Designing a minibinder against ATP synthase subunit delta

The target is ATP synthase subunit delta from Candidatus Glassbacteria, possibly just one domain of it: MNISSVSKEYAKALFLLGKLTGKLEEIEAELNSFNELVEGQRPLKNFLLMPQLSAESKVEVLKKALSGRVSPEFMKFLLVLTEKRREAQLAGICASYREEMNRFYKRLEVRIESAVELTGEEKEGLRAGLSKHLNLNVLMHASIDTRLIGGLVCHIGDTVYDGSIRRRIQRLANLMLKAKI

The starting design is a minibinder of 68 residues: MLSEEEKRAKAKYFVKELIEAYRPRPLDEDEEEIAIDILFELLLSLETGEFDDEILDFADKFVKKFIQ

Structure prediction before any mutation:
Amino acid sequence: MNISSVSKEYAKALFLLGKLTGKLEEIEAELNSFNELVEGQRPLKNFLLMPQLSAESKVEVLKKALSGRVSPEFMKFLLVLTEKRREAQLAGICASYREEMNRFYKRLEVRIESAVELTGEEKEGLRAGLSKHLNLNVLMHASIDTRLIGGLVCHIGDTVYDGSIRRRIQRLANLMLKAKI
Amino acid sequence: MLSEEEKRAKAKYFVKELIEAYRPRPLDEDEEEIAIDILFELLLSLETGEFDDEILDFADKFVKKFIQ
């Protein structure tokens, strides 16, 4: 998924604010929770995206609903997002903030798709092998796609690796070491 | 009237001053909230490249009155 430059700009500013105030994880939790609320409740999503409603009206509603329930940092972020009419960017900002957190904590998110559920041993072996070869803290997200005809699909960002886990992990680790990620 | 480069330099300066005041945090609760508001506005301006003279002027006054 391509994240817009606007989403990246807002996420970076929010991340830096969280870093400077010591609230990186708190802000991440607030951002994720609010995004989930918006995506899960159609009336809230429609309200935020309504172009004919003034920014001032949206700001008043958000202050009333969230005052005392979120950090001052997150509240300011939401108010500016609304004043600048960037509410549609919320999901992209959430994704980009996660990317900033991963970069800061040296974490690499890997999504694994398999035809059948991987055993705990298989998951841990893959995680440990990638972590060791890349010198990163690998976070694995495993899912099942029964449409796969055997094998495994590994997603790292927008790059897709298809094939045998054992050989592909070694090759992936070598490629990432050459790229100096 | 300041160039975009000069506005960027002032924003960076004000961010630095606000960070130093935030730690060890001599500001009271109301002043801290205002500092957070200014800080986010400046950080966002630095990322977007869009600088608001009113924000820069307000940051200058806040820094001079409560931090320096």

The site is helical, with a hydrophobic patch of target Tyr10, Ala13, Leu14, Leu16, Leu17, Leu20, Phe77 and Val80 bordered by charged Glu9, Lys12, Glu73, Lys76 and Glu83. The binder lays its second helix across this patch, while its first helix and the following loop reach target Leu20 and Thr21. All the structures and binding effects described here are computed, and none is measured.

Design 1. The thing to know about Glu41→Ser is that it weakens the predicted interaction with the target. Binder Glu41, on the second helix, lies against target Lys76 and forms a salt bridge with it, though it also sits near the like charge of target Glu83. Serine is short and neutral, and only grazes Lys76. Losing the ion pair and the packing seems to cost more than relieving any repulsion gains, so the starting design remains the current lead.

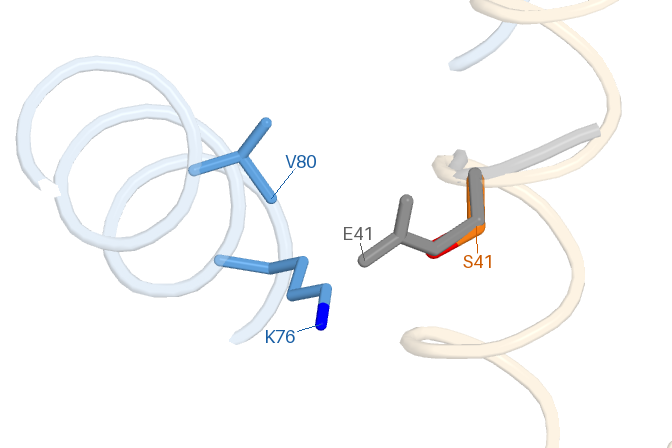
Glu41→Ser beside target Lys76 and Val80, with the old side chain in gray, the new one in orange and target residues in blue. Throughout, dashed lines are the polar contacts of just the one model drawn; some don't hold up in repeat predictions, and the text doesn't count them.

Design 2. If you make Glu41→Leu and Glu47→Ala together, predicted binding drops sharply. Binder Glu47, further along the same helix, normally rests against target Glu9, Lys12 and Ala13. Alanine has little reach, and leucine cannot form a salt bridge with target Lys76. The variant has no reliable placement on the target, so we cannot inspect its contacts or divide the loss between the edits.

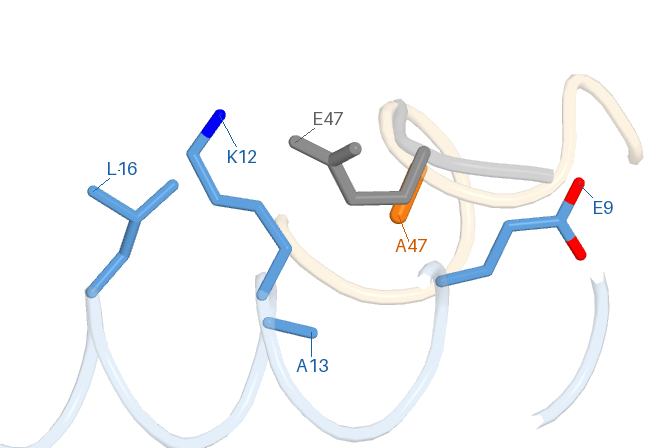
Glu47→Ala, overlaid on the earlier pose, with target Glu9, Lys12, Ala13 and Leu16.

Design 3. Following Leu44→Ile and Glu47→His, the target is predicted to be bound far worse than by the current lead. Binder Leu44 sits against target Tyr10 and Ala13, about a helical turn from position 47. The edits put a branch close to the backbone at one position and a ring at the other, both beside Ala13. No trustworthy complex emerges, and either change could be responsible.

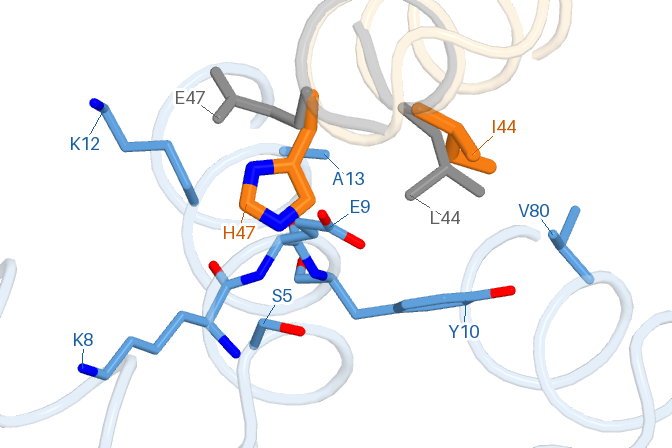
Leu44→Ile and Glu47→His, overlaid on the earlier pose, near target Glu9, Tyr10, Lys12 and Ala13.

Design 4. Leu44→Tyr is worth a look, because on its own it severely impairs predicted binding. A long, rigid ring with a hydroxyl replaces the leucine that fitted against target Tyr10 and Ala13. The space may not accommodate that shape, although the modelled placement is too uncertain to show a clash.

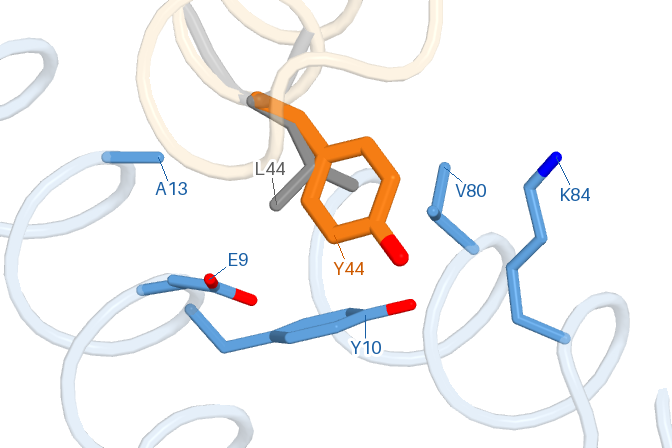
Leu44→Tyr, overlaid on the earlier pose, near target Glu9, Tyr10, Ala13 and Val80.

Design 5. The thing to know about Asp37→Ser with Glu47→Gln is that the pair strengthens the predicted interaction. On the binder's second helix, Ser37 still touches target Lys76 as the aspartate did, and Gln47 keeps the glutamate's contacts with target Glu9, Lys12 and Ala13. Each edit removes a negative charge, and glutamine may be a more comfortable neighbor for Glu9 while offering the same reach. Neither edit is tested alone, so the credit belongs to the pair. Both are carried forward in what becomes the current lead.

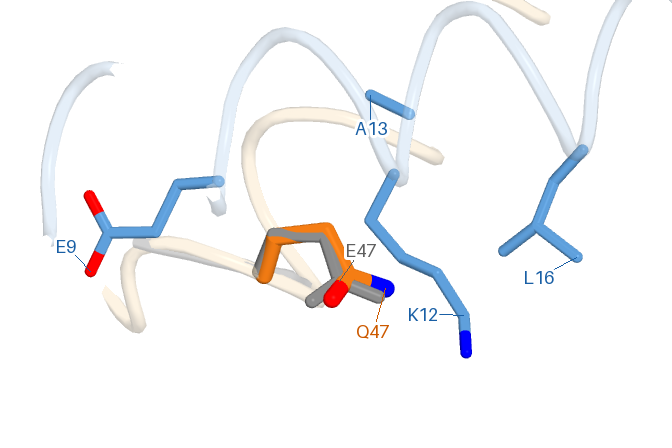
Glu47→Gln beside target Glu9, Lys12, Ala13 and Leu16.

Design 6. If you make Leu43→Phe in this binder, predicted binding goes down. Binder Leu43 lies in the hydrophobic patch against target Ala13, Leu16, Leu17 and Leu20, and phenylalanine meets the same residues. Nearby binder Leu39, however, trades its contact with target Leu17 for one with Leu20. The larger ring appears to disturb the neighboring packing without finding any new partner.

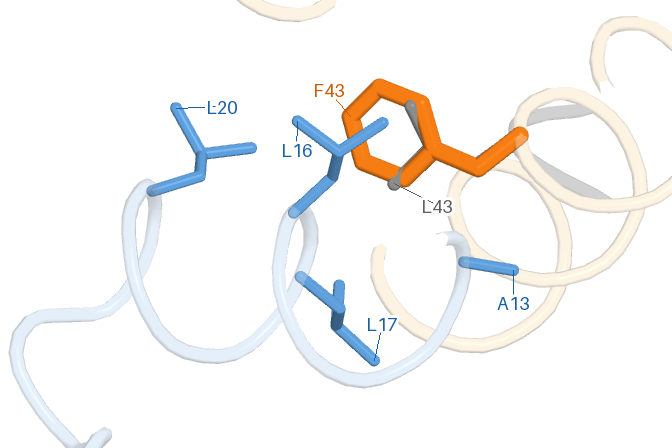
Leu43→Phe among target Ala13, Leu16, Leu17 and Leu20.

Design 7. Following Phe40→Ala, the target is expected to be bound much more weakly than by the current lead. Binder Phe40 occupies the middle of the interface, bridging target Ala13, Leu14 and Leu17 on one helix and Lys76, Phe77 and Val80 on another. A methyl group cannot span that space, which probably explains why the variant finds no convincing position on the target.

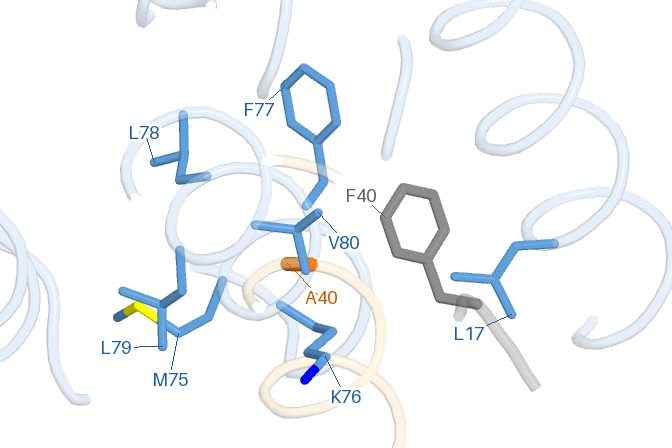
Phe40→Ala, overlaid on the earlier pose, near target Leu17, Lys76, Phe77 and Val80.

Design 8. Phe40→Asp is worth a look, because it greatly impairs predicted binding. You might imagine aspartate pairing with target Lys76, but no dependable complex is modelled. Like alanine, it gives up the ring, and it would also place a charge among mostly nonpolar side chains. Together the two substitutions suggest that this pocket needs hydrophobic bulk.

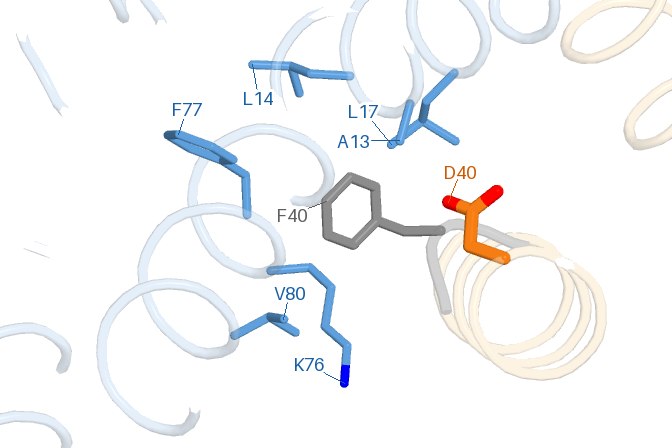
Phe40→Asp, overlaid on the earlier pose, among target Ala13, Leu14, Leu17, Lys76, Phe77 and Val80.

Design 9. The thing to know about Val15→Phe with Leu44→His is that the combination weakens the predicted interaction drastically. Binder Val15, on the first helix, only brushes target Leu20, whereas Leu44 is seated against target Tyr10 and Ala13. A polar ring at 44 may fit as poorly as tyrosine seems to, but the added bulk at 15 could also matter. The binder's placement is too uncertain to tell.

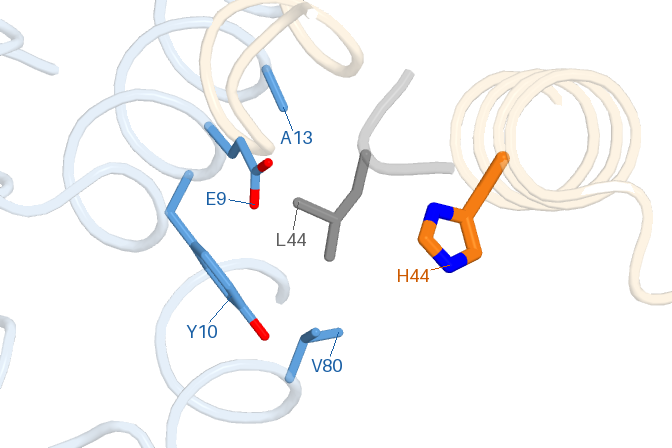
Leu44→His, overlaid on the earlier pose, near target Glu9, Tyr10, Ala13 and Val80.

Design 10. If you make Leu44→Gln alone, predicted binding falls steeply, and again there is no credible model of the complex. Glutamine is flexible and fairly close to leucine in size, so excess bulk is unlikely to be the whole story at this position. Its amide would probably lose contact with water against target Tyr10 and Ala13 and gain little in return.

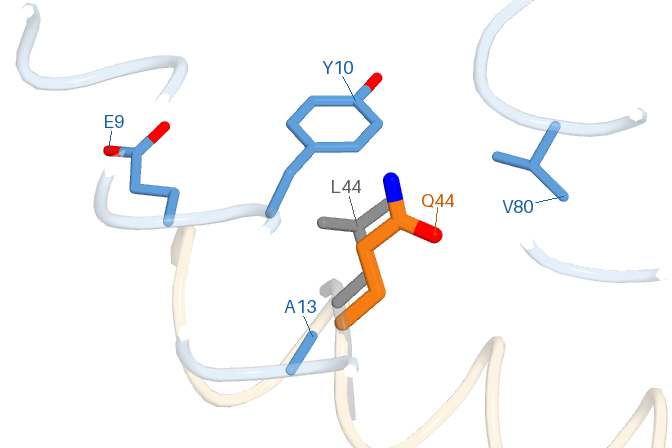
Leu44→Gln, overlaid on the earlier pose, near target Glu9, Tyr10, Ala13 and Val80.

Design 11. Following Leu44→Val, the target is predicted to be bound worse than by the current lead. This time the binder keeps its place, and valine still contacts target Tyr10 and Ala13. Staying nonpolar is evidently insufficient. Valine is shorter, branches nearer the backbone and is less at home in a helix, any of which could contribute.

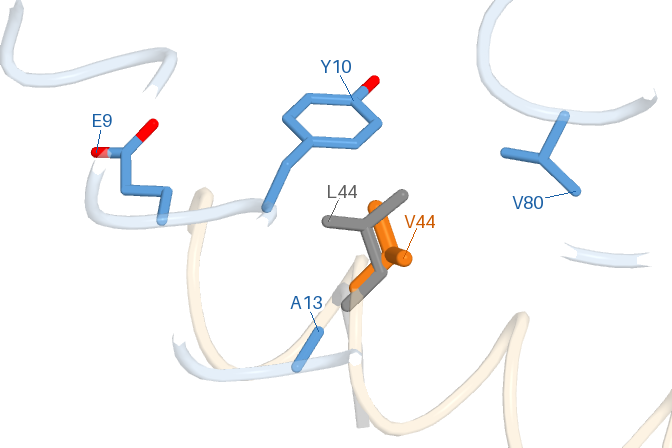
Leu44→Val beside target Glu9, Tyr10, Ala13 and Val80.

Design 12. Glu41→Leu, now without a partner edit at 47, is worth a look because it impairs predicted binding. Leucine stays against target Lys76 and adds a contact with Val80, but the salt bridge is gone. Since serine and leucine both fall short despite their different sizes, the likeliest common cause is the missing charge.

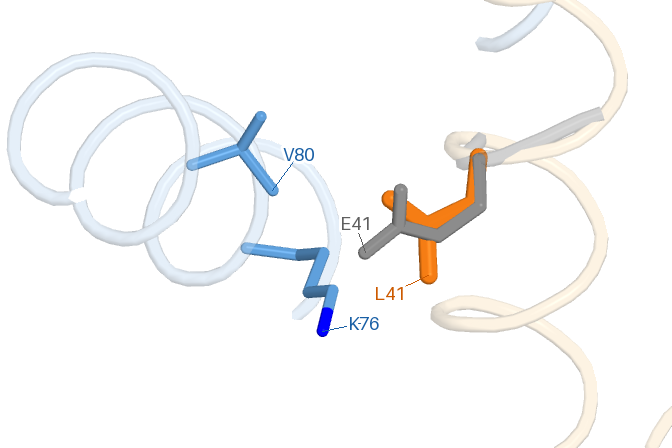
Glu41→Leu beside target Lys76 and Val80.

Design 13. The thing to know about Ile19→Ser is that it greatly strengthens the predicted interaction. Binder Ile19, on the first helix, sits against target Leu20, which serine scarcely reaches. The contacts do not explain the gain. A small polar residue might let the binder's helices settle more favorably, but that is conjecture. Ser19 joins Ser37 and Gln47 in the current lead.

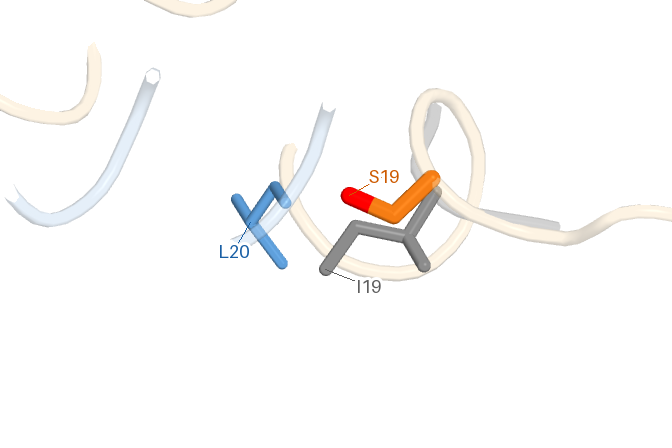
Ile19→Ser beside target Leu20.

Design 14. If you make Leu44→Ile alone, predicted binding goes down a long way. Isoleucine has leucine's size and hydrophobicity and still touches target Tyr10 and Ala13, so the contacts give no account of the loss. Like valine, it branches at the beta carbon. I read this as a preference for leucine's particular shape, in the helix or against the target.

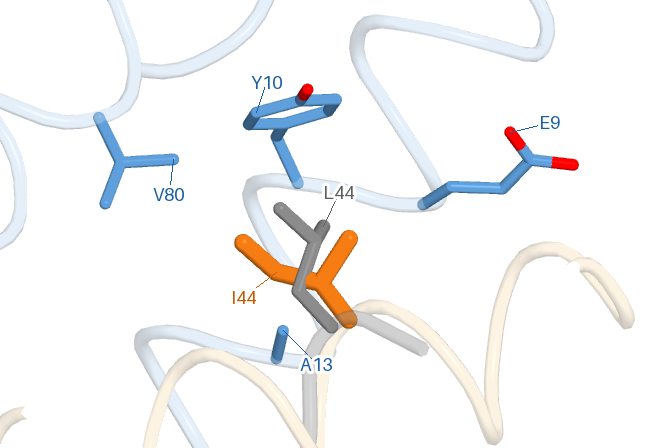
Leu44→Ile beside target Glu9, Tyr10, Ala13 and Val80.

Design 15. Following Lys10→Leu and Leu43→Phe, the target is expected to be bound far worse than by the current lead. Binder Lys10, on the first helix, has no consistent contact with the target, while Leu43 lies against target Ala13, Leu16, Leu17 and Leu20. Phenylalanine was already unfavorable there, and now the complex cannot be modelled with confidence. Because the current lead has also acquired Ser19 since then, the deeper loss cannot be assigned to Leu10.

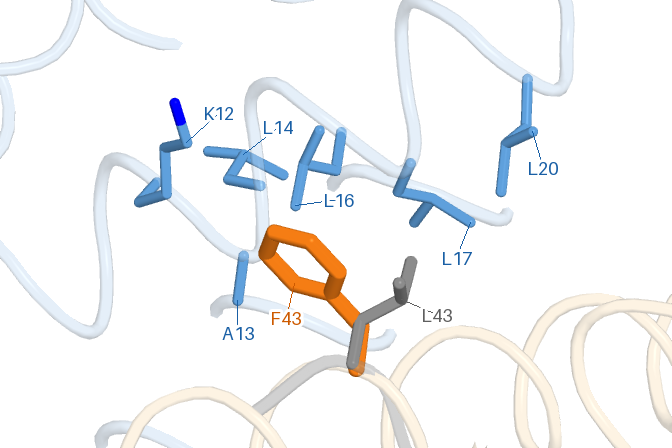
Leu43→Phe, overlaid on the earlier pose, near target Ala13, Leu16, Leu17 and Leu20.

Design 16. Leu39→Ala is worth a look, because it hardly moves predicted binding. Binder Leu39, on the second helix, rests on target Leu17. Alanine only skims Leu17 and Leu20, and binder Leu43 loses its own contact with Leu20. These contacts seem to contribute little overall, but the edit brings no clear gain and is not kept.

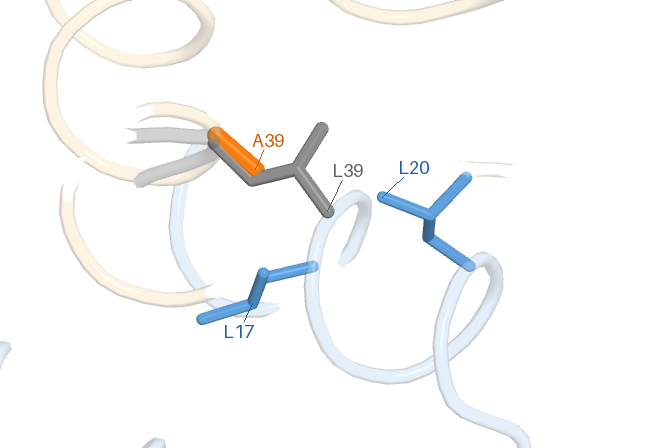
Leu39→Ala beside target Leu17 and Leu20.

The best design overall is design 13, which carries Ile19→Ser, Asp37→Ser and Glu47→Gln and is predicted to bind far better than the start, with a confidently modelled interface. Its sequence is: MLSEEEKRAKAKYFVKELSEAYRPRPLDEDEEEIAISILFELLLSLQTGEFDDEILDFADKFVKKFIQ

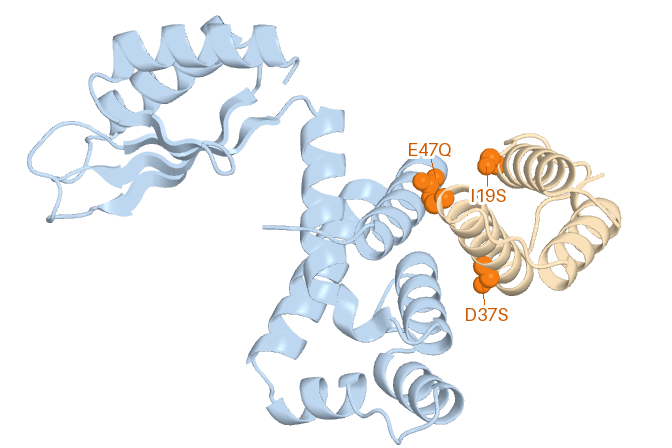
The final complex, with the target in pale blue, the binder in pale orange and side chains that differ from the start as orange spheres.

For this target, the predictions favor a binder whose second helix carries the interface, running from Glu33 and Ile36 at target Pro72 to Thr48 at target Glu9. At its center they favor a large hydrophobic side chain, Phe40, between the target helices. Beside it they favor Leu43 over a bulkier ring, and Leu44 against target Tyr10 and Ala13 over every replacement tried. Binder Glu41 is best left to pair with target Lys76.

Around that core, the predictions favor neutral, polar Ser37 and Gln47, taken together, and serine over isoleucine at 19, while position 39 tolerates alanine. They weigh against a small or charged residue at 40, loss of the charge at 41, phenylalanine at 43, and aromatic, polar or beta-branched residues at 44.